# Nanobody substitutions against D-ribose pyranase

The target is D-ribose pyranase from *Aeromonas salmonicida*.

Target sequence: MKRGVLLNAPLSALVAQMGHTDEITVCDAGLPIPAGPERIDLALMAGTPNLQTVLKALLTDLVVEKVIMASEIKLISPDTHQALLDQIETHSLEQGKPIAIEYCLHEEFKTRSRQSKAIVRSGEITPYANLILCAGVAF

Starting nanobody, numbered sequentially along the chain: EVQLVESGGGLVQTGGSLRLSCTASGSLSDFSRMGWYRQVPGTQYELVAGILSEDRLYYEDSVKGRFTISRDNAKNTLYLQMNSLKPEDTGMYYCAGGRLGQRDVSWGQGTQVTVSS

Predicted structure:
Amino acid sequence: MKRGVLLNAPLSALVAQMGHTDEITVCDAGLPIPAGPERIDLALMAGTPNLQTVLKALLTDLVVEKVIMASEIKLISPDTHQALLDQIETHSLEQGKPIAIEYCLHEEFKTRSRQSKAIVRSGEITPYANLILCAGVAF
Amino acid sequence: EVQLVESGGGLVQTGGSLRLSCTASGSLSDFSRMGWYRQVPGTQYELVAGILSEDRLYYEDSVKGRFTISRDNAKNTLYLQMNSLKPEDTGMYYCAGGRLGQRDVSWGQGTQVTVSS
């Protein structure tokens, strides 16, 4: 069997193909997914897998230089927002490089997600619990 | 359909004060969460102050101690008192609210605040 945290075949292939500045969107169950990006649907049922579980699996093998979230998360889902900030900070320390955090309005977030190499759908049901991961380089 | 309307913006000198108001066409009590966002032209929308619950307030670090958010249910109005204003506070200020049982944010149309040197 594959060693390590990330076992999912589509996600493993995606991470292996990521170049500098390529983007991946990780989204809640309700985010509209446009044509263009590869759709990777992991949602089993409401809440499962949650956003943070999917993020943990992706981050194990990915260098990230920037994360984009919708500004609305701060007002509407503040506890989820803080949990995501903590998870990003933990990854920043593990990879040994800072991760910039950027915010835009949800409508602009949806437009930006069209540029992603893939959109990974979780079972998350918390409002505005979506991220765009911008890949960095290990060197 | 509930509309949010901001007022109280304008031109003010550095060190001055402004009080922004936001009124709802319906009842402000329908909003479980309310806040003020701002946008400096060409930049991101930033939550500068929020009422996240009856006992939980949020302030962006750059405005702490200078701005005060408050809610007056009798007047159906959300306020932002802005003191010791700086040129970097210049921007369009938006009232925003999350209604109980709904996922989407309601937005006002904005009021301009300009702080001169």
């Amino acid at each position: 069997m594959k060693r390590g945290v990330l076992l999912n075949a589509p996600l493993s292939a995606l991470v292996a193909q990521m170049g500098h500045t390529d983007e991946i969107t990780v989204c809640d169950a309700g985010l509209p997914i446009p044509a263009g990006p590869e759709r990777i649907d992991l949602a089993l049922m409401a809440g499962t897998p949650n956003l943070q579980t999917v993020l943990k699996a992706l981050l194990t093998d990915l260098v990230v230089e920037k994360v984009i979230m919708a500004s609305e998360i701060k007002l509407i889902s503040p506890d989820t927002h803080q949990a995501l900030l903590d998870q990003i900070e933990t990854h920043s320390l593990e990879q040994g490089k800072p991760i910039a955090i950027e915010y835009c309005l949800h409508e602009e977030f949806k437009t930006r997600s069209r540029q992603s190499k893939a959109i990974v759908r979780s079972g998350e049901i918390t409002p505005y619990a979506n991220l765009i991961l911008c890949a960095g380089v290990a060197f | 359909e509930v509309q949010l309307v901001e007022s109280g913006g304008g031109l003010v000198q550095t060190g001055g004060s402004l009080r922004l108001s936001c009124t709802a066409s319906g009842s402000l009590s329908d909003f479980s969460r309310m806040g003020w966002y701002r946008q400096v032209p060409g930049t991101q929308y930033e939550l500068v102050a929020g009422i996240l619950s009856e006992d939980r307030l949020y302030y962006e670090d750059s405005v702490k101690g200078r701005f005060t958010i408050s809610r007056d249910n009798a007047k159906n109005t959300l306020y932002l008192q802005m003191n010791s204003l700086k040129p970097e506070d210049t921007g369009m200020y938006y009232c925003a609210g999350g209604r109980l049982g709904q996922r989407d944010v309601s937005w006002g149309q904005g009021t301009q605040v300009t702080v001169s040197s």

All structures and binding effects here are computed predictions, not experimental measurements.

## Leucine 52 to isoleucine

Changing binder leucine 52 to isoleucine in CDR2 is predicted to be harmless. Both side chains rest against Leu75 and Pro78 in a helical part of the target, so this nonpolar contact seems to tolerate either branching pattern. With no gain, the starting design remains the reference, the best design so far and the basis for the next variant.

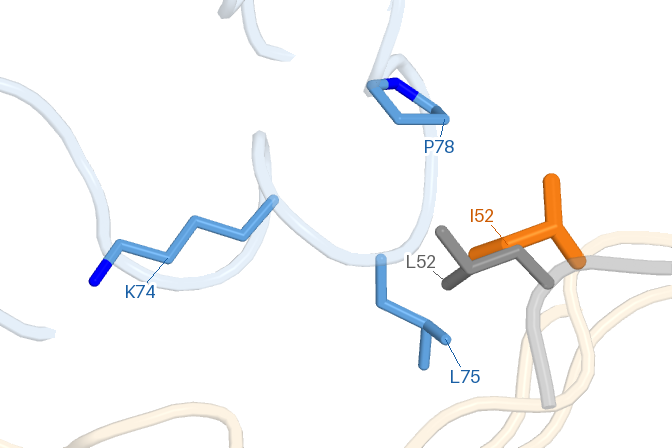
Leucine 52 to isoleucine, with the old side chain gray, the new one orange and target Lys74, Leu75 and Pro78 blue. Only one of the repeated predictions is pictured each time, with dashes for its possible hydrogen bonds; a bond that most other predictions lack is treated as absent in the text.

## Arginine 56 to methionine, aspartate 104 to leucine

Substituting arginine 56 to methionine and aspartate 104 to leucine gives a large predicted loss. In CDR2, Arg56 lies against target Pro78 and forms a salt bridge with Asp79, while uncharged methionine makes no lasting contact. CDR3 position 104 only grazes target Tyr128 either way.

Binder Leu52 also loses target Pro78, and two hydrogen bonds disappear: binder Tyr45 to target Ser71, and binder Arg103 to target Ile125. Losing the charge pair may loosen the wider interface, though neither substitution is tested alone.

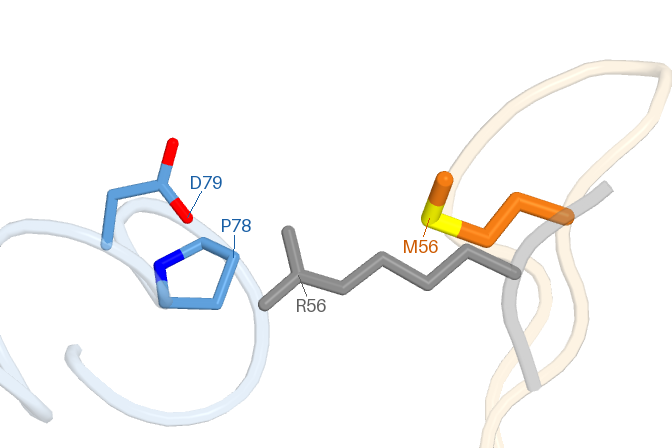
Arginine 56 to methionine, beside target Pro78 and Asp79.

## Arginine 56 to phenylalanine, alanine 96 to serine

Together, arginine 56 to phenylalanine and alanine 96 to serine are predicted to be very harmful. The variant has no reliable placement on the target, so its contacts are unknown. Phenylalanine cannot form the salt bridge to target Asp79, and serine adds a polar group where CDR3 Ala96 brushes target Leu75. Either could contribute.

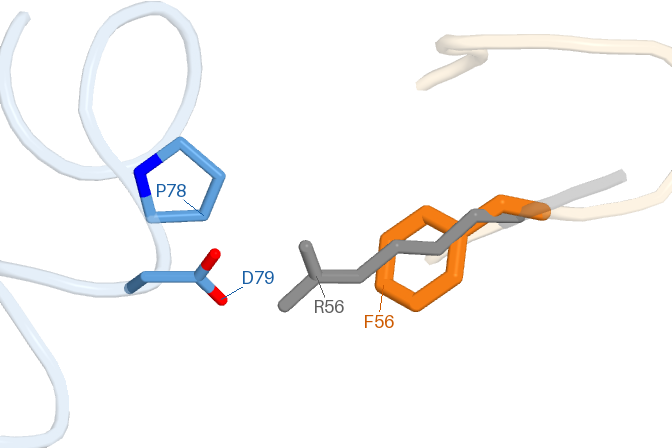
Arginine 56 to phenylalanine, overlaid on the reference pose near target Pro78 and Asp79.

## Arginine 56 to lysine, arginine 103 to valine

The variant with arginine 56 to lysine and arginine 103 to valine is a predicted loss. Lys56 keeps the salt bridge to target Asp79 but gives up Pro78. In CDR3, Val103 retains contact with target Pro127 and a backbone hydrogen bond to Tyr128. It loses arginine's salt bridge to target Asp28 and hydrogen bond to the Ile125 backbone, which a short nonpolar side chain cannot supply. Both positions shed contacts, so both may share the cost.

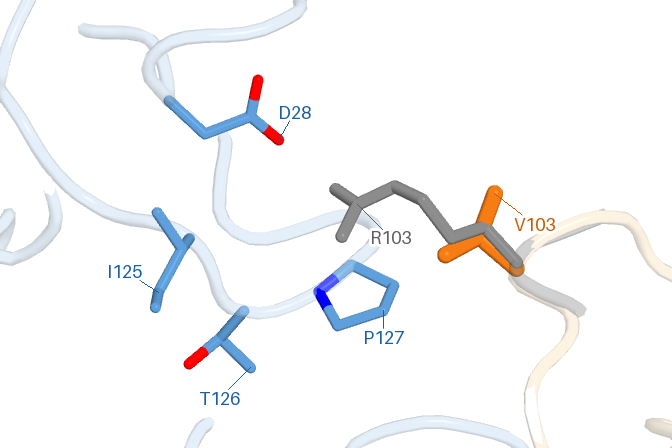
Arginine 103 to valine, with target Asp28, Ile125, Thr126 and Pro127.

## Glycine 35 to aspartate, glycine 97 to asparagine

Changing glycine 35 to aspartate and glycine 97 to asparagine brings a large predicted loss. These glycines, in CDR1 and CDR3, lightly touch target Leu75 in the reference, and the variant cannot be placed with confidence. Polar side chains may crowd that leucine or become buried without hydrogen-bonding partners.

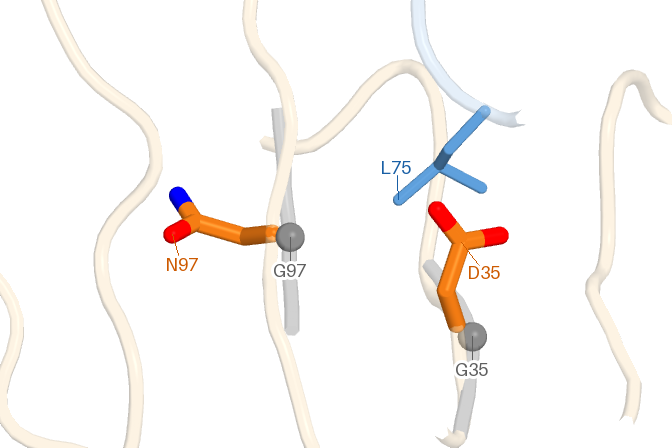
Glycine 35 to aspartate and glycine 97 to asparagine, overlaid on the reference pose near target Leu75.

## Arginine 33 to lysine, aspartate 55 to threonine

Pairing arginine 33 to lysine with aspartate 55 to threonine is predicted to be helpful. In CDR1, Lys33 keeps arginine's contacts with target Leu75 and Ile76, plausibly through its hydrocarbon stem, but no longer reaches Pro78. CDR2 position 55 has no stable target contact before or after. The contacts do not explain the gain. Both substitutions enter the reference.

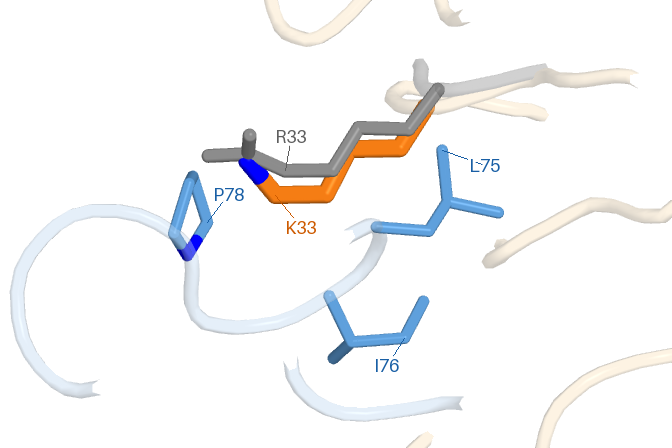
Arginine 33 to lysine, with target Leu75, Ile76 and Pro78.

## Leucine 52 to isoleucine, alongside Lys33 and Thr55

On the updated reference, leucine 52 to isoleucine is again predicted to be harmless. Contacts with target Leu75 and Pro78 persist, as might be expected of an equally large nonpolar side chain. The reference keeps leucine.

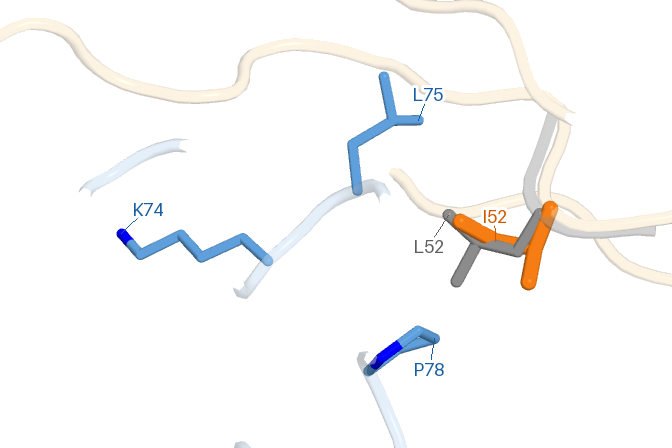
Leucine 52 to isoleucine, beside target Lys74, Leu75 and Pro78.

## Arginine 56 to leucine, valine 105 to arginine

Combining arginine 56 to leucine with valine 105 to arginine is predicted to be strongly harmful. No dependable binding arrangement emerges. In the reference, CDR3 Val105 nestles among target Glu72, Ile76 and Tyr128, where a long charged side chain may not fit. Leu56 also lacks the charge to pair with target Asp79, so there are two plausible causes.

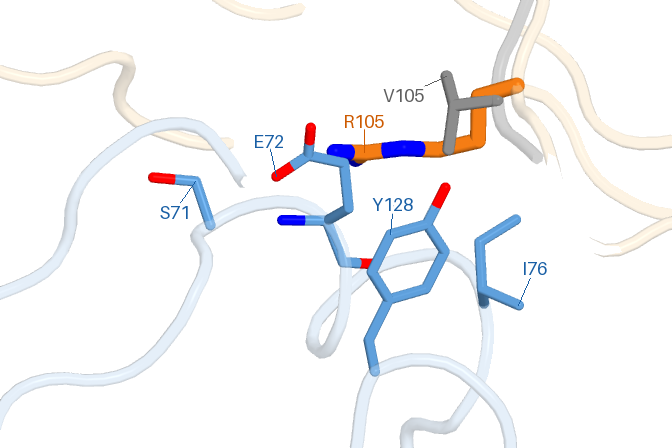
Valine 105 to arginine, overlaid on the reference pose with target Ser71, Glu72, Ile76 and Tyr128.

## Glycine 50 to methionine, glycine 98 to leucine

With glycine 50 to methionine and glycine 98 to leucine, the predicted loss is large. In the reference, CDR2 Gly50 skims target Leu75 and CDR3 Gly98 skims target Ile76. Added bulk at one or both positions could obstruct the approach to these residues, but the variant's placement is too uncertain to tell.

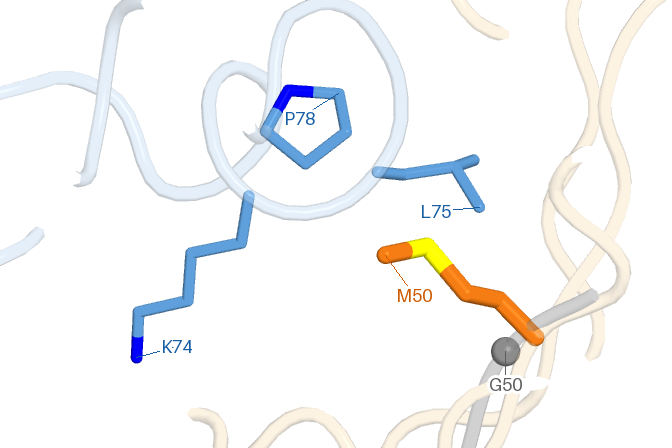
Glycine 50 to methionine, with target Lys74, Leu75 and Pro78.

## Valine 105 to alanine

On its own, valine 105 to alanine yields a predicted gain. Ala105 still sits against target Ile76 and Tyr128 and keeps the backbone hydrogen bond to Tyr128, while contact with Glu72 disappears. Trimming the side chain may relieve crowding beside that charged residue, which suggests that not every contact is worth keeping. Ala105 joins the reference.

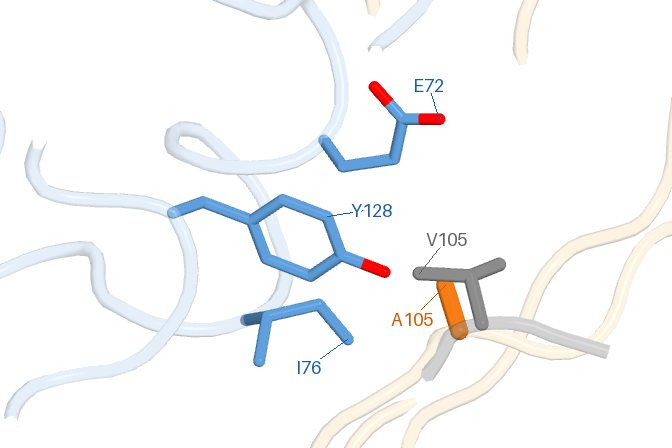
Valine 105 to alanine, among target Glu72, Ile76 and Tyr128.

## Arginine 56 to phenylalanine, alanine 105 to arginine

Substituting arginine 56 to phenylalanine and alanine 105 to arginine is predicted to be very harmful, and leaves no trustworthy pose. The pair removes the binder's charge partner for target Asp79 and puts a long side chain where alanine outperforms valine. Their separate effects are unknown.

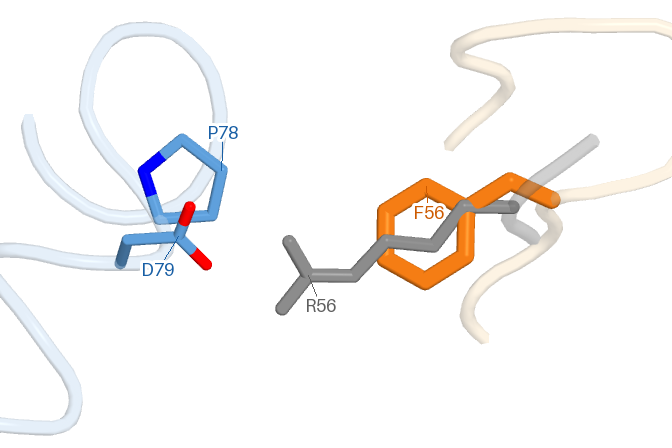
Arginine 56 to phenylalanine, overlaid on the reference pose beside target Pro78 and Asp79.

## Leucine 52 to phenylalanine, glycine 98 to leucine

Changing leucine 52 to phenylalanine and glycine 98 to leucine is predicted to be helpful. Phe52 presents a broader nonpolar face to the same target residues, Leu75 and Pro78, and Leu98 presses against target Ile76, which glycine hardly reaches. Better hydrophobic packing may outweigh the loss of the backbone hydrogen bond from binder Tyr45 to target Ser71.

Both substitutions are carried forward, though neither can be credited alone. Since Leu98 fits here, Met50 is the likelier cause of the loss in their earlier pairing, although the reference has also changed since then.

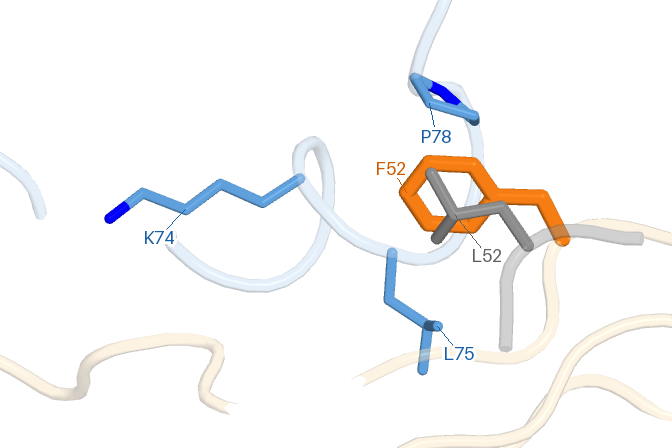
Leucine 52 to phenylalanine, with target Lys74, Leu75 and Pro78.

## Methionine 34 to leucine, glutamine 102 to glycine

The combination of methionine 34 to leucine and glutamine 102 to glycine is predicted to be neutral. CDR1 position 34 has only marginal contact with target Leu75 in either form, and CDR3 position 102 has no persistent target contact, which may explain the tolerance. The reference is unchanged.

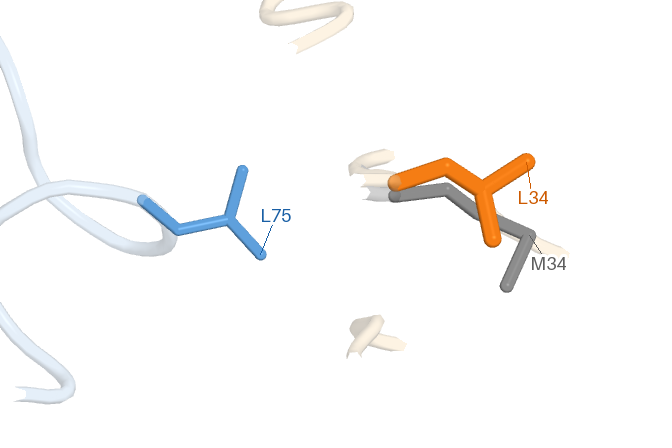
Methionine 34 to leucine, near target Leu75.

## Glutamate 54 to alanine

Changing glutamate 54 to alanine is predicted to be harmless. Neither residue at this CDR2 position holds a target contact, so the charge appears to matter little. The substitution is not retained.

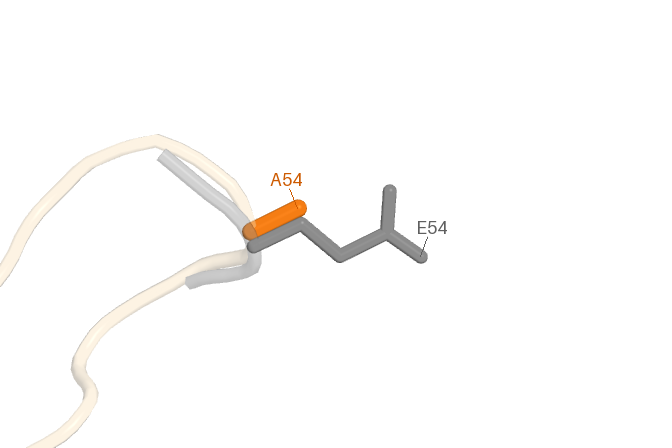
Glutamate 54 to alanine, with no target residue close enough to draw.

## Glycine 35 to alanine, glycine 97 to histidine

Substituting glycine 35 to alanine and glycine 97 to histidine produces a large predicted loss. Ala35 still grazes target Leu75, but His97 loses glycine's light contacts with target Leu75 and Ile76, and the binder shifts.

Binder framework Tyr37 loses its packing against target Ser71 and Leu75 and its hydrogen bond to the Ser71 backbone. It gains a different hydrogen bond to Ser71 and contact with target Leu105, while binder Gln44 gains a hydrogen bond to target Glu102. The added bulk probably displaces the binder, and the new contacts do not appear to compensate. Neither substitution is kept.

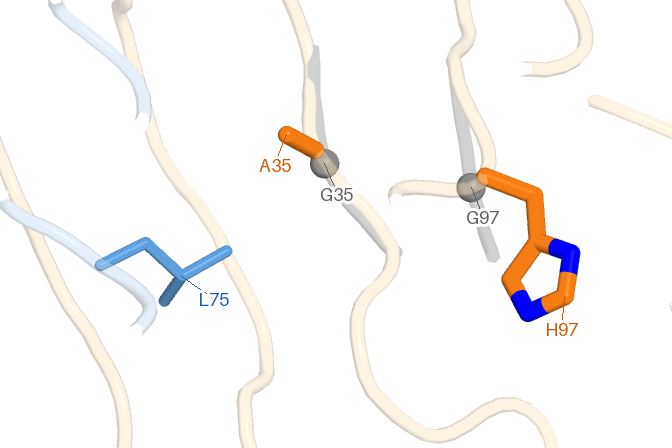
Glycine 35 to alanine and glycine 97 to histidine near target Leu75, with the reference binder overlaid on the new pose.

## Final design and target preferences

The best design carries arginine 33 to lysine, leucine 52 to phenylalanine, aspartate 55 to threonine, glycine 98 to leucine and valine 105 to alanine. It shows a large predicted gain over the start, with a confidently modelled interface.

Final sequence: EVQLVESGGGLVQTGGSLRLSCTASGSLSDFSKMGWYRQVPGTQYELVAGIFSETRLYYEDSVKGRFTISRDNAKNTLYLQMNSLKPEDTGMYYCAGLRLGQRDASWGQGTQVTVSS

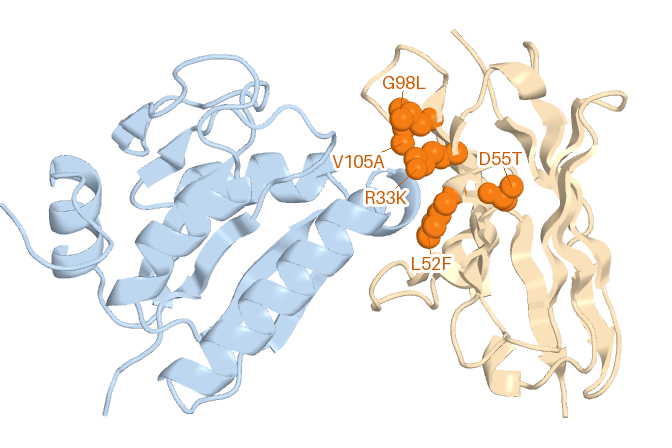
The final complex, with the target pale blue, the binder pale orange and side chains that differ from the start as orange spheres.

The predictions favor nonpolar coverage of target Leu75, Ile76 and Pro78, supplied by binder Phe52, Leu98 and probably the stem of Lys33. The binder's framework extends this surface, though no variant tests it: Tyr37 meets target Ser71 and Leu75, Leu47 meets Lys74 and Leu75, Gln44 meets Glu102 and Tyr103, and Tyr45 and Trp107 meet Leu105. Trp107 also hydrogen-bonds to target Glu72.

They also favor a small side chain at binder position 105, where alanine is the only gain traced to a single substitution. Paired substitutions support keeping Arg56 opposite target Asp79, and Arg103 against target Ile125 and Pro127, although the latter's salt bridge to Asp28 is absent from the final model.

The predictions argue against uncharged residues at binder position 56, arginine at 105, and replacing Gly35, Gly50 or Gly97, which appear to leave room for target Leu75. Each of these cautions rests on variants with two substitutions.